# Side-chain replacements in a minibinder against a DUF6692 protein

The target is a DUF6692 domain-containing protein from Alphaproteobacteria: MARGHRLVWTLAAGVLAACGERERPDDDLAAIHAPEVARLVSANEALAGANIPVLDPATMNDAEIRRVLGSGPHCSFRYTAEGKPVLAVLWKESGAAADGTVKLNGDLVALTGTAAEGKLTLTAGAVQMILTPDAPLGSPPARGDERREADLEFAVGDKLRVGYRGYYACPE

The starting design is a 75-residue helical minibinder: MESFEEVLKRFYEALKEGVIFTNADIEVFGWSLENYLKEKGYMKLYRKLKSMSSDELKEFLRENAEKLVKKYVLQ

Backbone model:
């Protein structure tokens, strides 16, 4: 018992030191709620009660994108090079039309639209997203270290119009 | 290059002034914070923040910004 106690103590101390816990910056931080997969709703439902002047697309996880677009490959726009998608796009076979999804005010909204003149315009009710990649629209665009910068415009009727510079990528 | 302490201080002071952060703002701030944590070897917190959505990160920062400032800025 006493020998086993000392050995266990020693191993525990070694494990703590080996885990790189020297700073432990998160030891006293408050927990947050567990994430949920957002609901798919109409654009009108997503906008109801929203603070429109500061509304913008939120990041989506794979389960949320699959809920709207299915399990196939999809393209995405992200605010940062290594961030999560804030717009997901599933191109139709023609390459001239697409389905999309965005997360607004905590809810998923399905979008549809068409490509013309190097822009993809996706809409649902008052919601409009206009994606303009630097490279020509076409599937599949290059990925990897040939990162594709893009402009994204987000609008809610005539109440809001915001532009972003970010990254557009498709899987192979 | 702006340090993590400088970014965290500016974020905290904006929050005190009642600034409402968009998801785009939070993702850019989160990227800076994650890069700092990774560079300094705070890998447990790095992985935790990297797993968060923009909504989760907003909540995390609202709940913890004062503690983080006291720990890393006010020393």
């Amino acid at each position: 018992m006493a020998r086993g106690h000392r050995l266990v103590w020693t191993l525990a101390a070694g494990v703590l030191a080996a885990c790189g816990e020297r700073e432990r910056p998160d030891d006293d931080l408050a927990a947050i709620h567990a994430p949920e997969v957002a609901r798919l709703v109409s654009a009108n439902e997503a906008l109801a009660g929203a603070n429109i002047p500061v509304l913008d697309p939120a990041t989506m996880n794979d389960a949320e994108i699959r809920r709207v677009l299915g399990s196939g490959p999809h393209c995405s726009f992200r605010y940062t090079a290594e961030g999560k998608p804030v717009l997901a796009v599933l191109w139709k076979e023609s390459g001239a039309a697409a389905d999309g999804t965005v997360k607004l005010n905590g809810d998923l909204v399905a979008l549809t639209g068409t490509a013309a003149e190097g822009k993809l315009t996706l809409t649902a009710g008052a919601v409009q997203m206009i994606l303009t990649p630097d490279a020509p629209l076409g599937s599949p665009p290059a990925r990897g270290d040939e990162r594709r910068e893009a402009d994204l415009e987000f609008a809610v009727g005539d109440k809001l119009r915001v532009g972003y510079r970010g990254y557009y990528a498709c899987p192979e | 290059m702006e340090s993590f302490e400088e970014v965290l201080k500016r974020f905290y002071e904006a929050l005190k002034e009642g600034v409402i952060f968009t998801n785009a703002d939070i993702e850019v701030f989160g990227w800076s914070l994650e890069n700092y944590l990774k560079e300094k070897g705070y890998m447990k917190l790095y992985r935790k923040l990297k797993s968060m959505s923009s909504d989760e990160l907003k909540e995390f920062l609202r709940e913890n910004a004062e503690k983080l400032v006291k720990k890393y800025v006010l020393q």

The site consists mostly of loops. Binder helix 2 and the preceding loop meet the target's V54–T59 segment and its aromatic residues Y79 and Y164. Helix 4 runs from target T59 and K103 to a loop bearing acidic D28 and nonpolar L29, A30 and I32.

All structures and binding effects described here, however plausible, are computed rather than measured. Each step modifies the parent, the best design so far, and replacements always refer to the binder.

## Step 1: A24G + K44R

A24G + K44R scores far below the parent. Binder A24, in helix 2, rests against target Y79 and Y164, while K44, in helix 3, pairs with target E21. The variant has no reliable pose, perhaps because glycine removes the packing methyl group and loosens the helix.

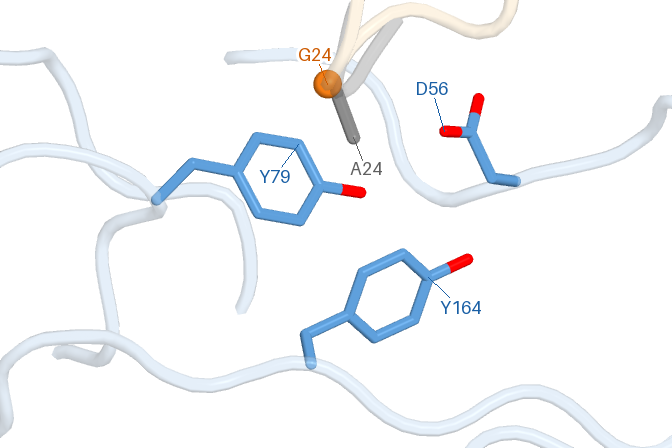
A24G on the parent's pose, with the old side chain gray, the new residue orange, and target D56, Y79 and Y164 blue. Throughout, dashed lines are the polar contacts of just the one model drawn; some don't hold up in repeat predictions, and the text doesn't count them.

## Step 2: I20N + E27Q

With I20N + E27Q, predicted binding is much weaker. Binder loop residue I20 covers target V54, and E27, in helix 2, lies against target T59 and Y79. Polar asparagine may suit valine poorly, but the variant's placement is too uncertain to tell.

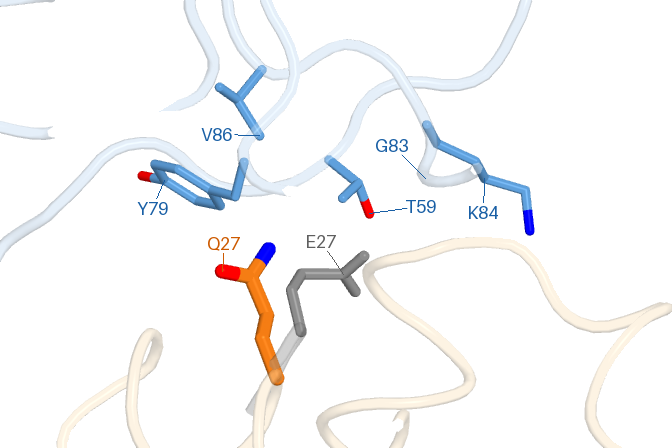
E27Q on the parent's pose, near target T59, Y79 and K84.

## Step 3: D55L + K71W

D55L + K71W is expected to be a far weaker binder. In helix 4, D55 forms a salt bridge with target K103, and K71 hydrogen-bonds to the backbone of target R24. Both replacements remove a charge, and no dependable complex emerges.

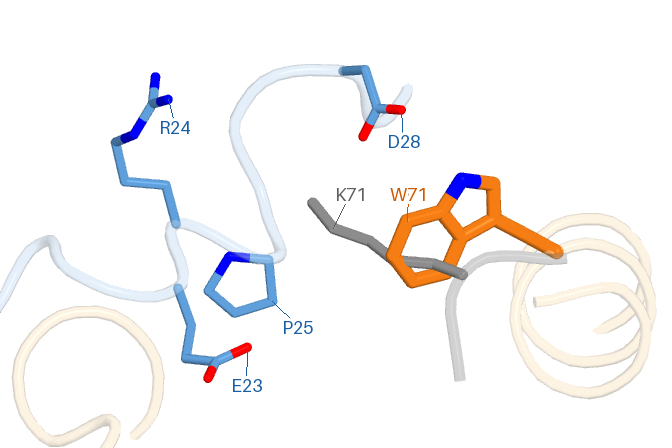
K71W on the parent's pose, beside target R24, P25 and D28.

## Step 4: T22S + E27Q

T22S + E27Q scores far below the parent. Binder loop residue T22 touches and hydrogen-bonds to target D56. Serine keeps the hydroxyl, yet the pose becomes uncertain. Sharing E27Q with step 2 casts suspicion on that replacement without isolating it.

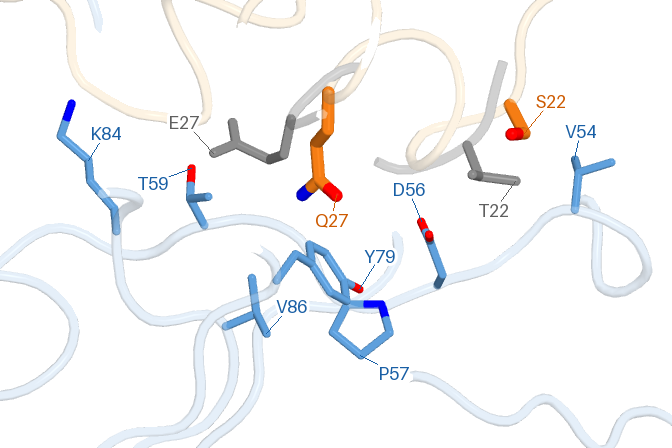
T22S + E27Q on the parent's pose, with target D56, T59 and Y79.

## Step 5: A24N + E59Y

Predicted binding is far weaker for A24N + E59Y. In the parent, helix 4 residue E59 contacts target I32 and H33. Tyrosine might crowd this loop, or asparagine might fit poorly against the target's tyrosines; no trustworthy pose distinguishes these explanations.

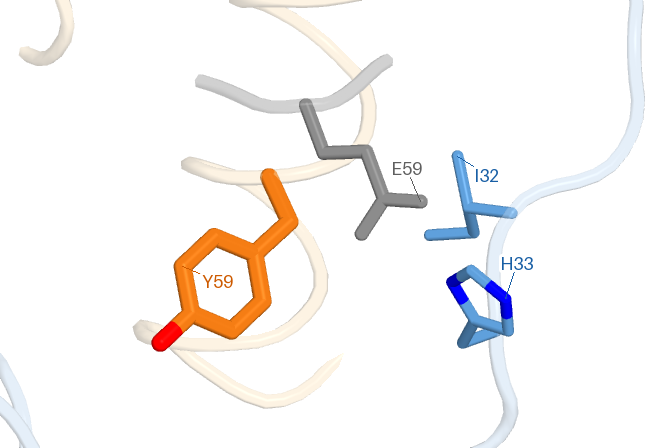
E59Y on the parent's pose, beside target I32 and H33.

## Step 6: A24I + S53Y

A24I + S53Y is expected to be a much weaker binder. Binder loop residue S53 only grazes target T59 and K84. The variant cannot be placed reliably, possibly because both replacements add bulk, with branched isoleucine occupying alanine's place against the aromatic rings.

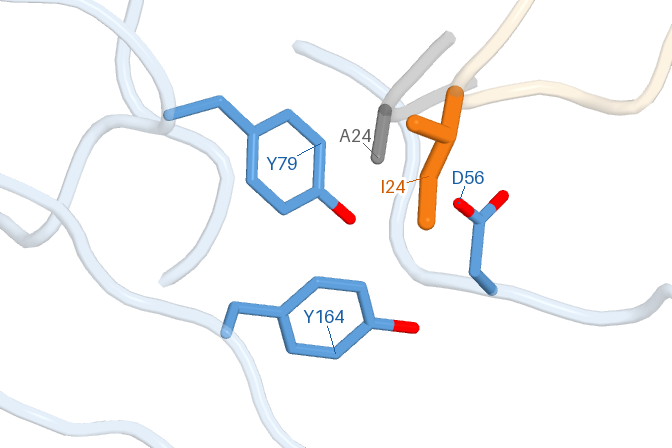
A24I on the parent's pose, with target D56, Y79 and Y164.

## Step 7: S54A + K67E

S54A + K67E scores far below the parent. In helix 4, S54 hydrogen-bonds to target T59, and K67 to the backbone of target D28. Alanine lacks the hydroxyl, and glutamate brings negative charge toward an acidic loop. Either could explain the unresolved pose.

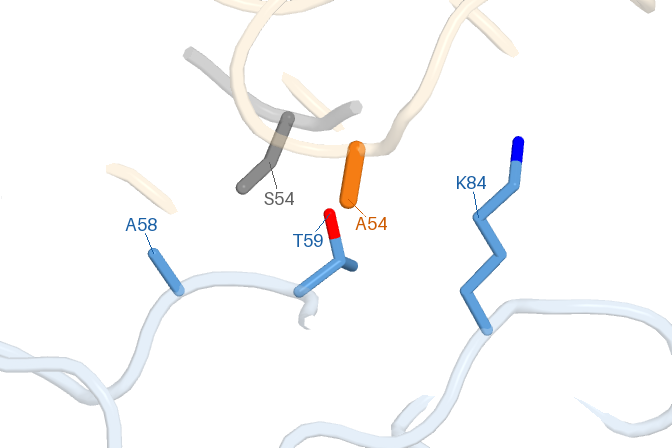
S54A on the parent's pose, near target A58, T59 and K84.

## Step 8: S53A + E56K

For S53A + E56K, predicted binding is much weaker. Binder E56 lies against target I32 and P35, whereas binder S53 makes little contact. The new contacts are uncertain, though reversing a charge near the start of helix 4 could destabilize it.

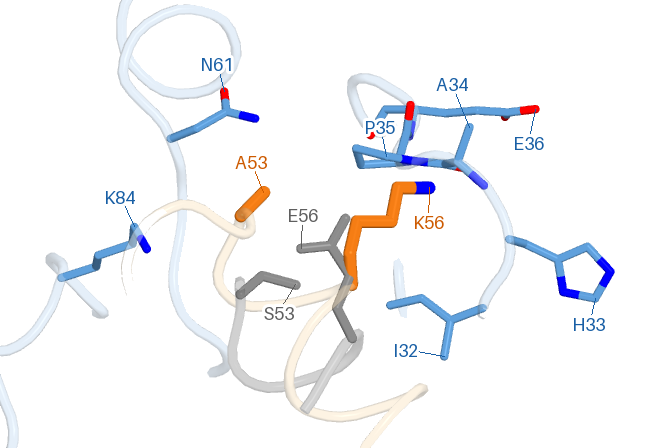
S53A + E56K on the parent's pose, with target I32, P35 and K84.

## Step 9: W31A + K71R

W31A + K71R scores above the parent and replaces it. In helix 2, alanine still touches target T80, as tryptophan did. Binder R71 trades lysine's bond to target R24 for packing there, a hydrogen bond to the backbone of target P25 and a salt bridge with target D28. Arginine's broad charged group plausibly suits this acidic loop, although either replacement may contribute.

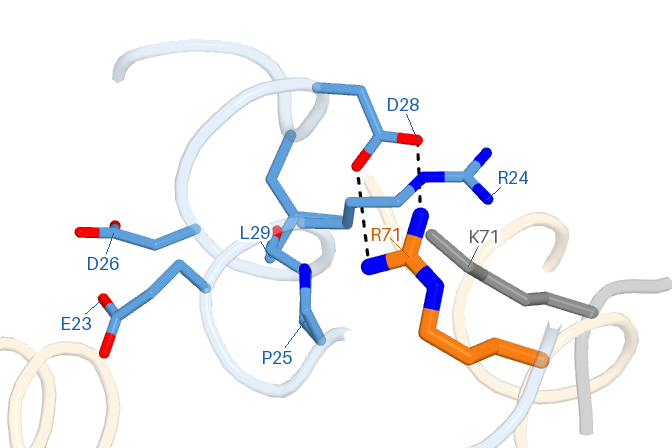
K71R with target R24, P25 and D28.

## Step 10: A24M + M52Q

A24M + M52Q is expected to be a far weaker binder than the new parent. Binder M24 keeps alanine's partners, and loop residue Q52 retains target I32 while adding hydrogen bonds to target H33 and K84. However, binder I20, T22 and E56 lose packing contacts, suggesting that the replacements are accommodated at a cost elsewhere.

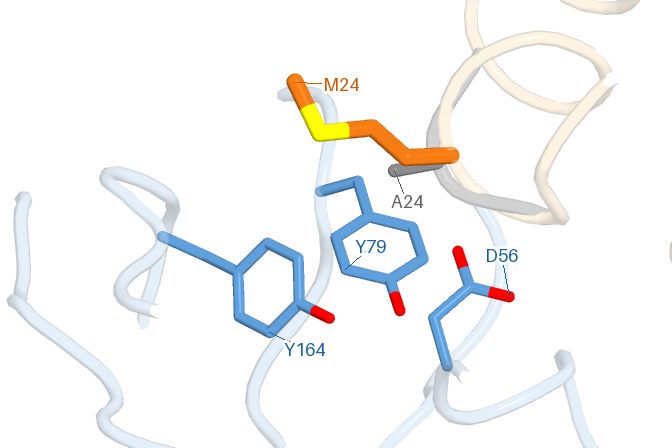
A24M with target D56, Y79 and Y164.

## Step 11: A24V + E27K

A24V + E27K scores far below the parent. Both original residues touch target Y79. Valine favors helices less than alanine does, and lysine reverses a charge, so either may disturb this patch. No convincing pose results.

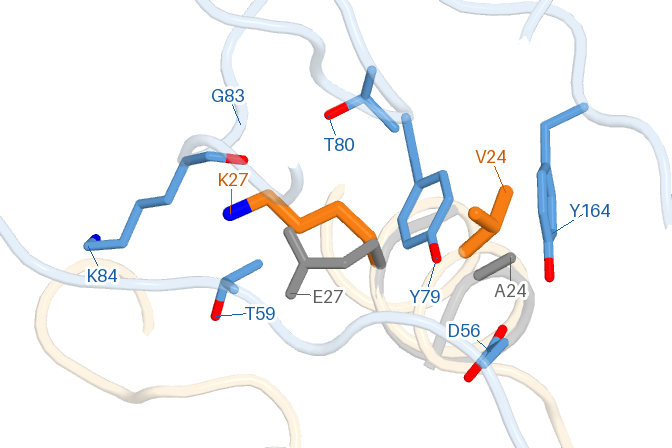
A24V + E27K on the parent's pose, near target T59, Y79 and Y164.

## Step 12: K50N + N64F

Predicted binding is weaker with K50N + N64F. In helix 3, N50 preserves the backbone bond to target K84. In helix 4, N64 touches target L29 and hydrogen-bonds to the backbone of target A30, a bond phenylalanine's side chain cannot make. The pose shifts: F64 meets target V15 and L16 instead, and the salt bridge to target K103 disappears.

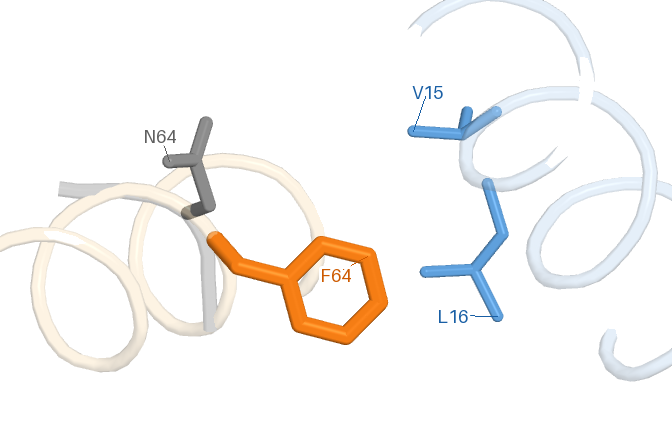
N64F near target V15 and L16, with the parent laid onto the new pose.

## Step 13: N23H + D55E

N23H + D55E is expected to be a stronger binder and becomes the parent. In helix 2, H23 exchanges asparagine's side-chain hydrogen bonds to target D56 for packing, keeping its backbone bond and its contacts with target P57 and A58. Binder E55 retains the salt bridge to target K103 and adds packing against target A58 and K103. Closer packing at either position may explain the gain.

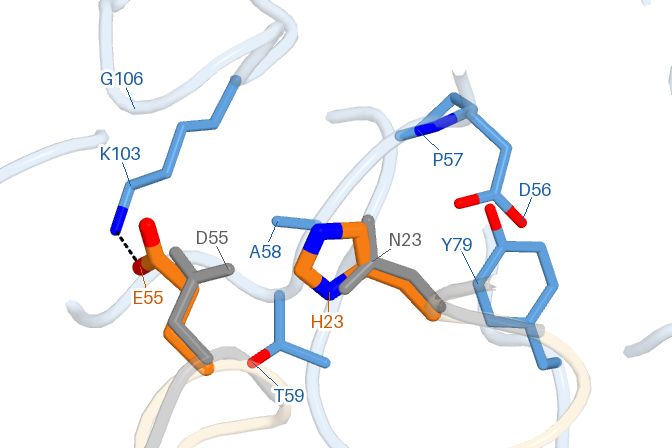
N23H + D55E with target D56, P57, A58 and K103.

## Step 14: H23M + E55W

H23M + E55W scores far below the parent. Methionine removes the ring lying against target D56–A58, and tryptophan cannot form the salt bridge to target K103. As in step 3, an uncertain pose accompanies loss of this acid, though never as the only change.

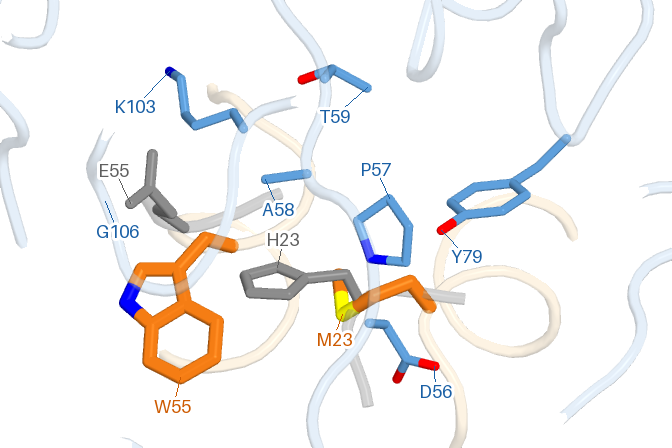
H23M + E55W with target D56, A58 and K103.

## Step 15: N35D + E63L

With N35D + E63L, predicted binding is stronger, and both are carried forward. Position 35, in helix 2, has no persistent target contact before or after. In helix 4, E63 only brushes target A30, whereas L63 settles against it. This nonpolar match is the likelier explanation, although N35D could act indirectly.

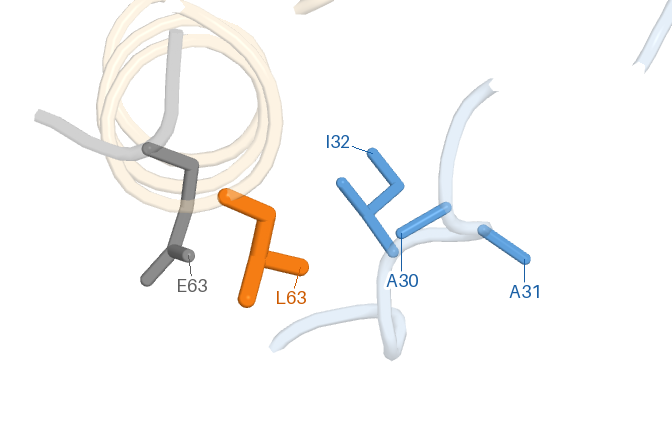
E63L with target A30, A31 and I32.

## Step 16: E5P + S51A

E5P + S51A scores about level with the parent, which is retained. Position 5, in helix 1, makes no lasting target contact, and position 51, in helix 3, skims target K84 as either serine or alanine. Little at the interface appears to change.

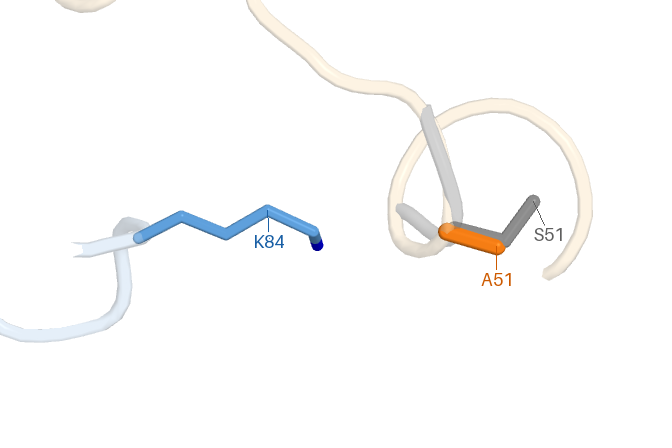
S51A beside target K84.

## Step 17: S54Y + E56K

S54Y + E56K is expected to be a much weaker binder. Tyrosine is probably too large to reproduce serine's hydrogen bonding with target T59. E56K, beside target I32 and P35, also features in step 8, so either replacement may account for the poorly defined pose.

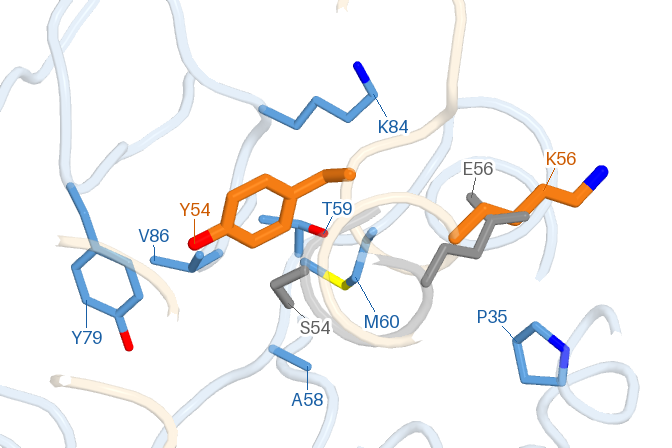
S54Y + E56K on the parent's pose, near target P35, T59 and Y79.

## The final design: N23H + W31A + N35D + D55E + E63L + K71R

The best design comes from step 15 and scores far above the start, with a confidently predicted interface.

Its sequence is: MESFEEVLKRFYEALKEGVIFTHADIEVFGASLEDYLKEKGYMKLYRKLKSMSSEELKEFLRLNAEKLVKRYVLQ

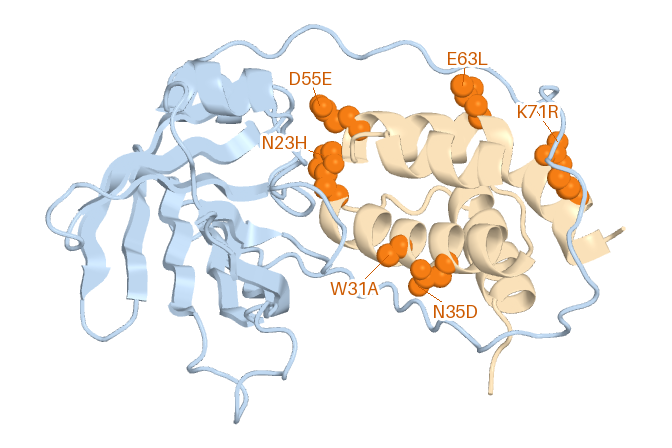
The final complex, with the target pale blue, the binder pale orange and the replaced side chains as orange spheres.

## What this target wants from a binder

Because replacements come in pairs, preferences at single positions remain inferences. Around target V54–T59 and the neighboring tyrosines, the predictions favor a binder with nonpolar I20, hydrogen-bonding T22, a histidine ring at 23, small A24 and glutamate at 27. Helix 4 is best served by a small hydroxyl side chain at 54 for target T59 and an acid at 55, preferably glutamate, for target K103.

Along target L29–P35, the predictions favor packing from binder M52, E56, E59, F60, L63 and L68. Polar N64 and basic K67 bond to the target's backbone, while R71 pairs with target D28.

The predictions argue against resizing binder A24, replacing S54, removing the acids at 27 and 55, reversing the charges at 56 and 67, or putting an aromatic ring at 64.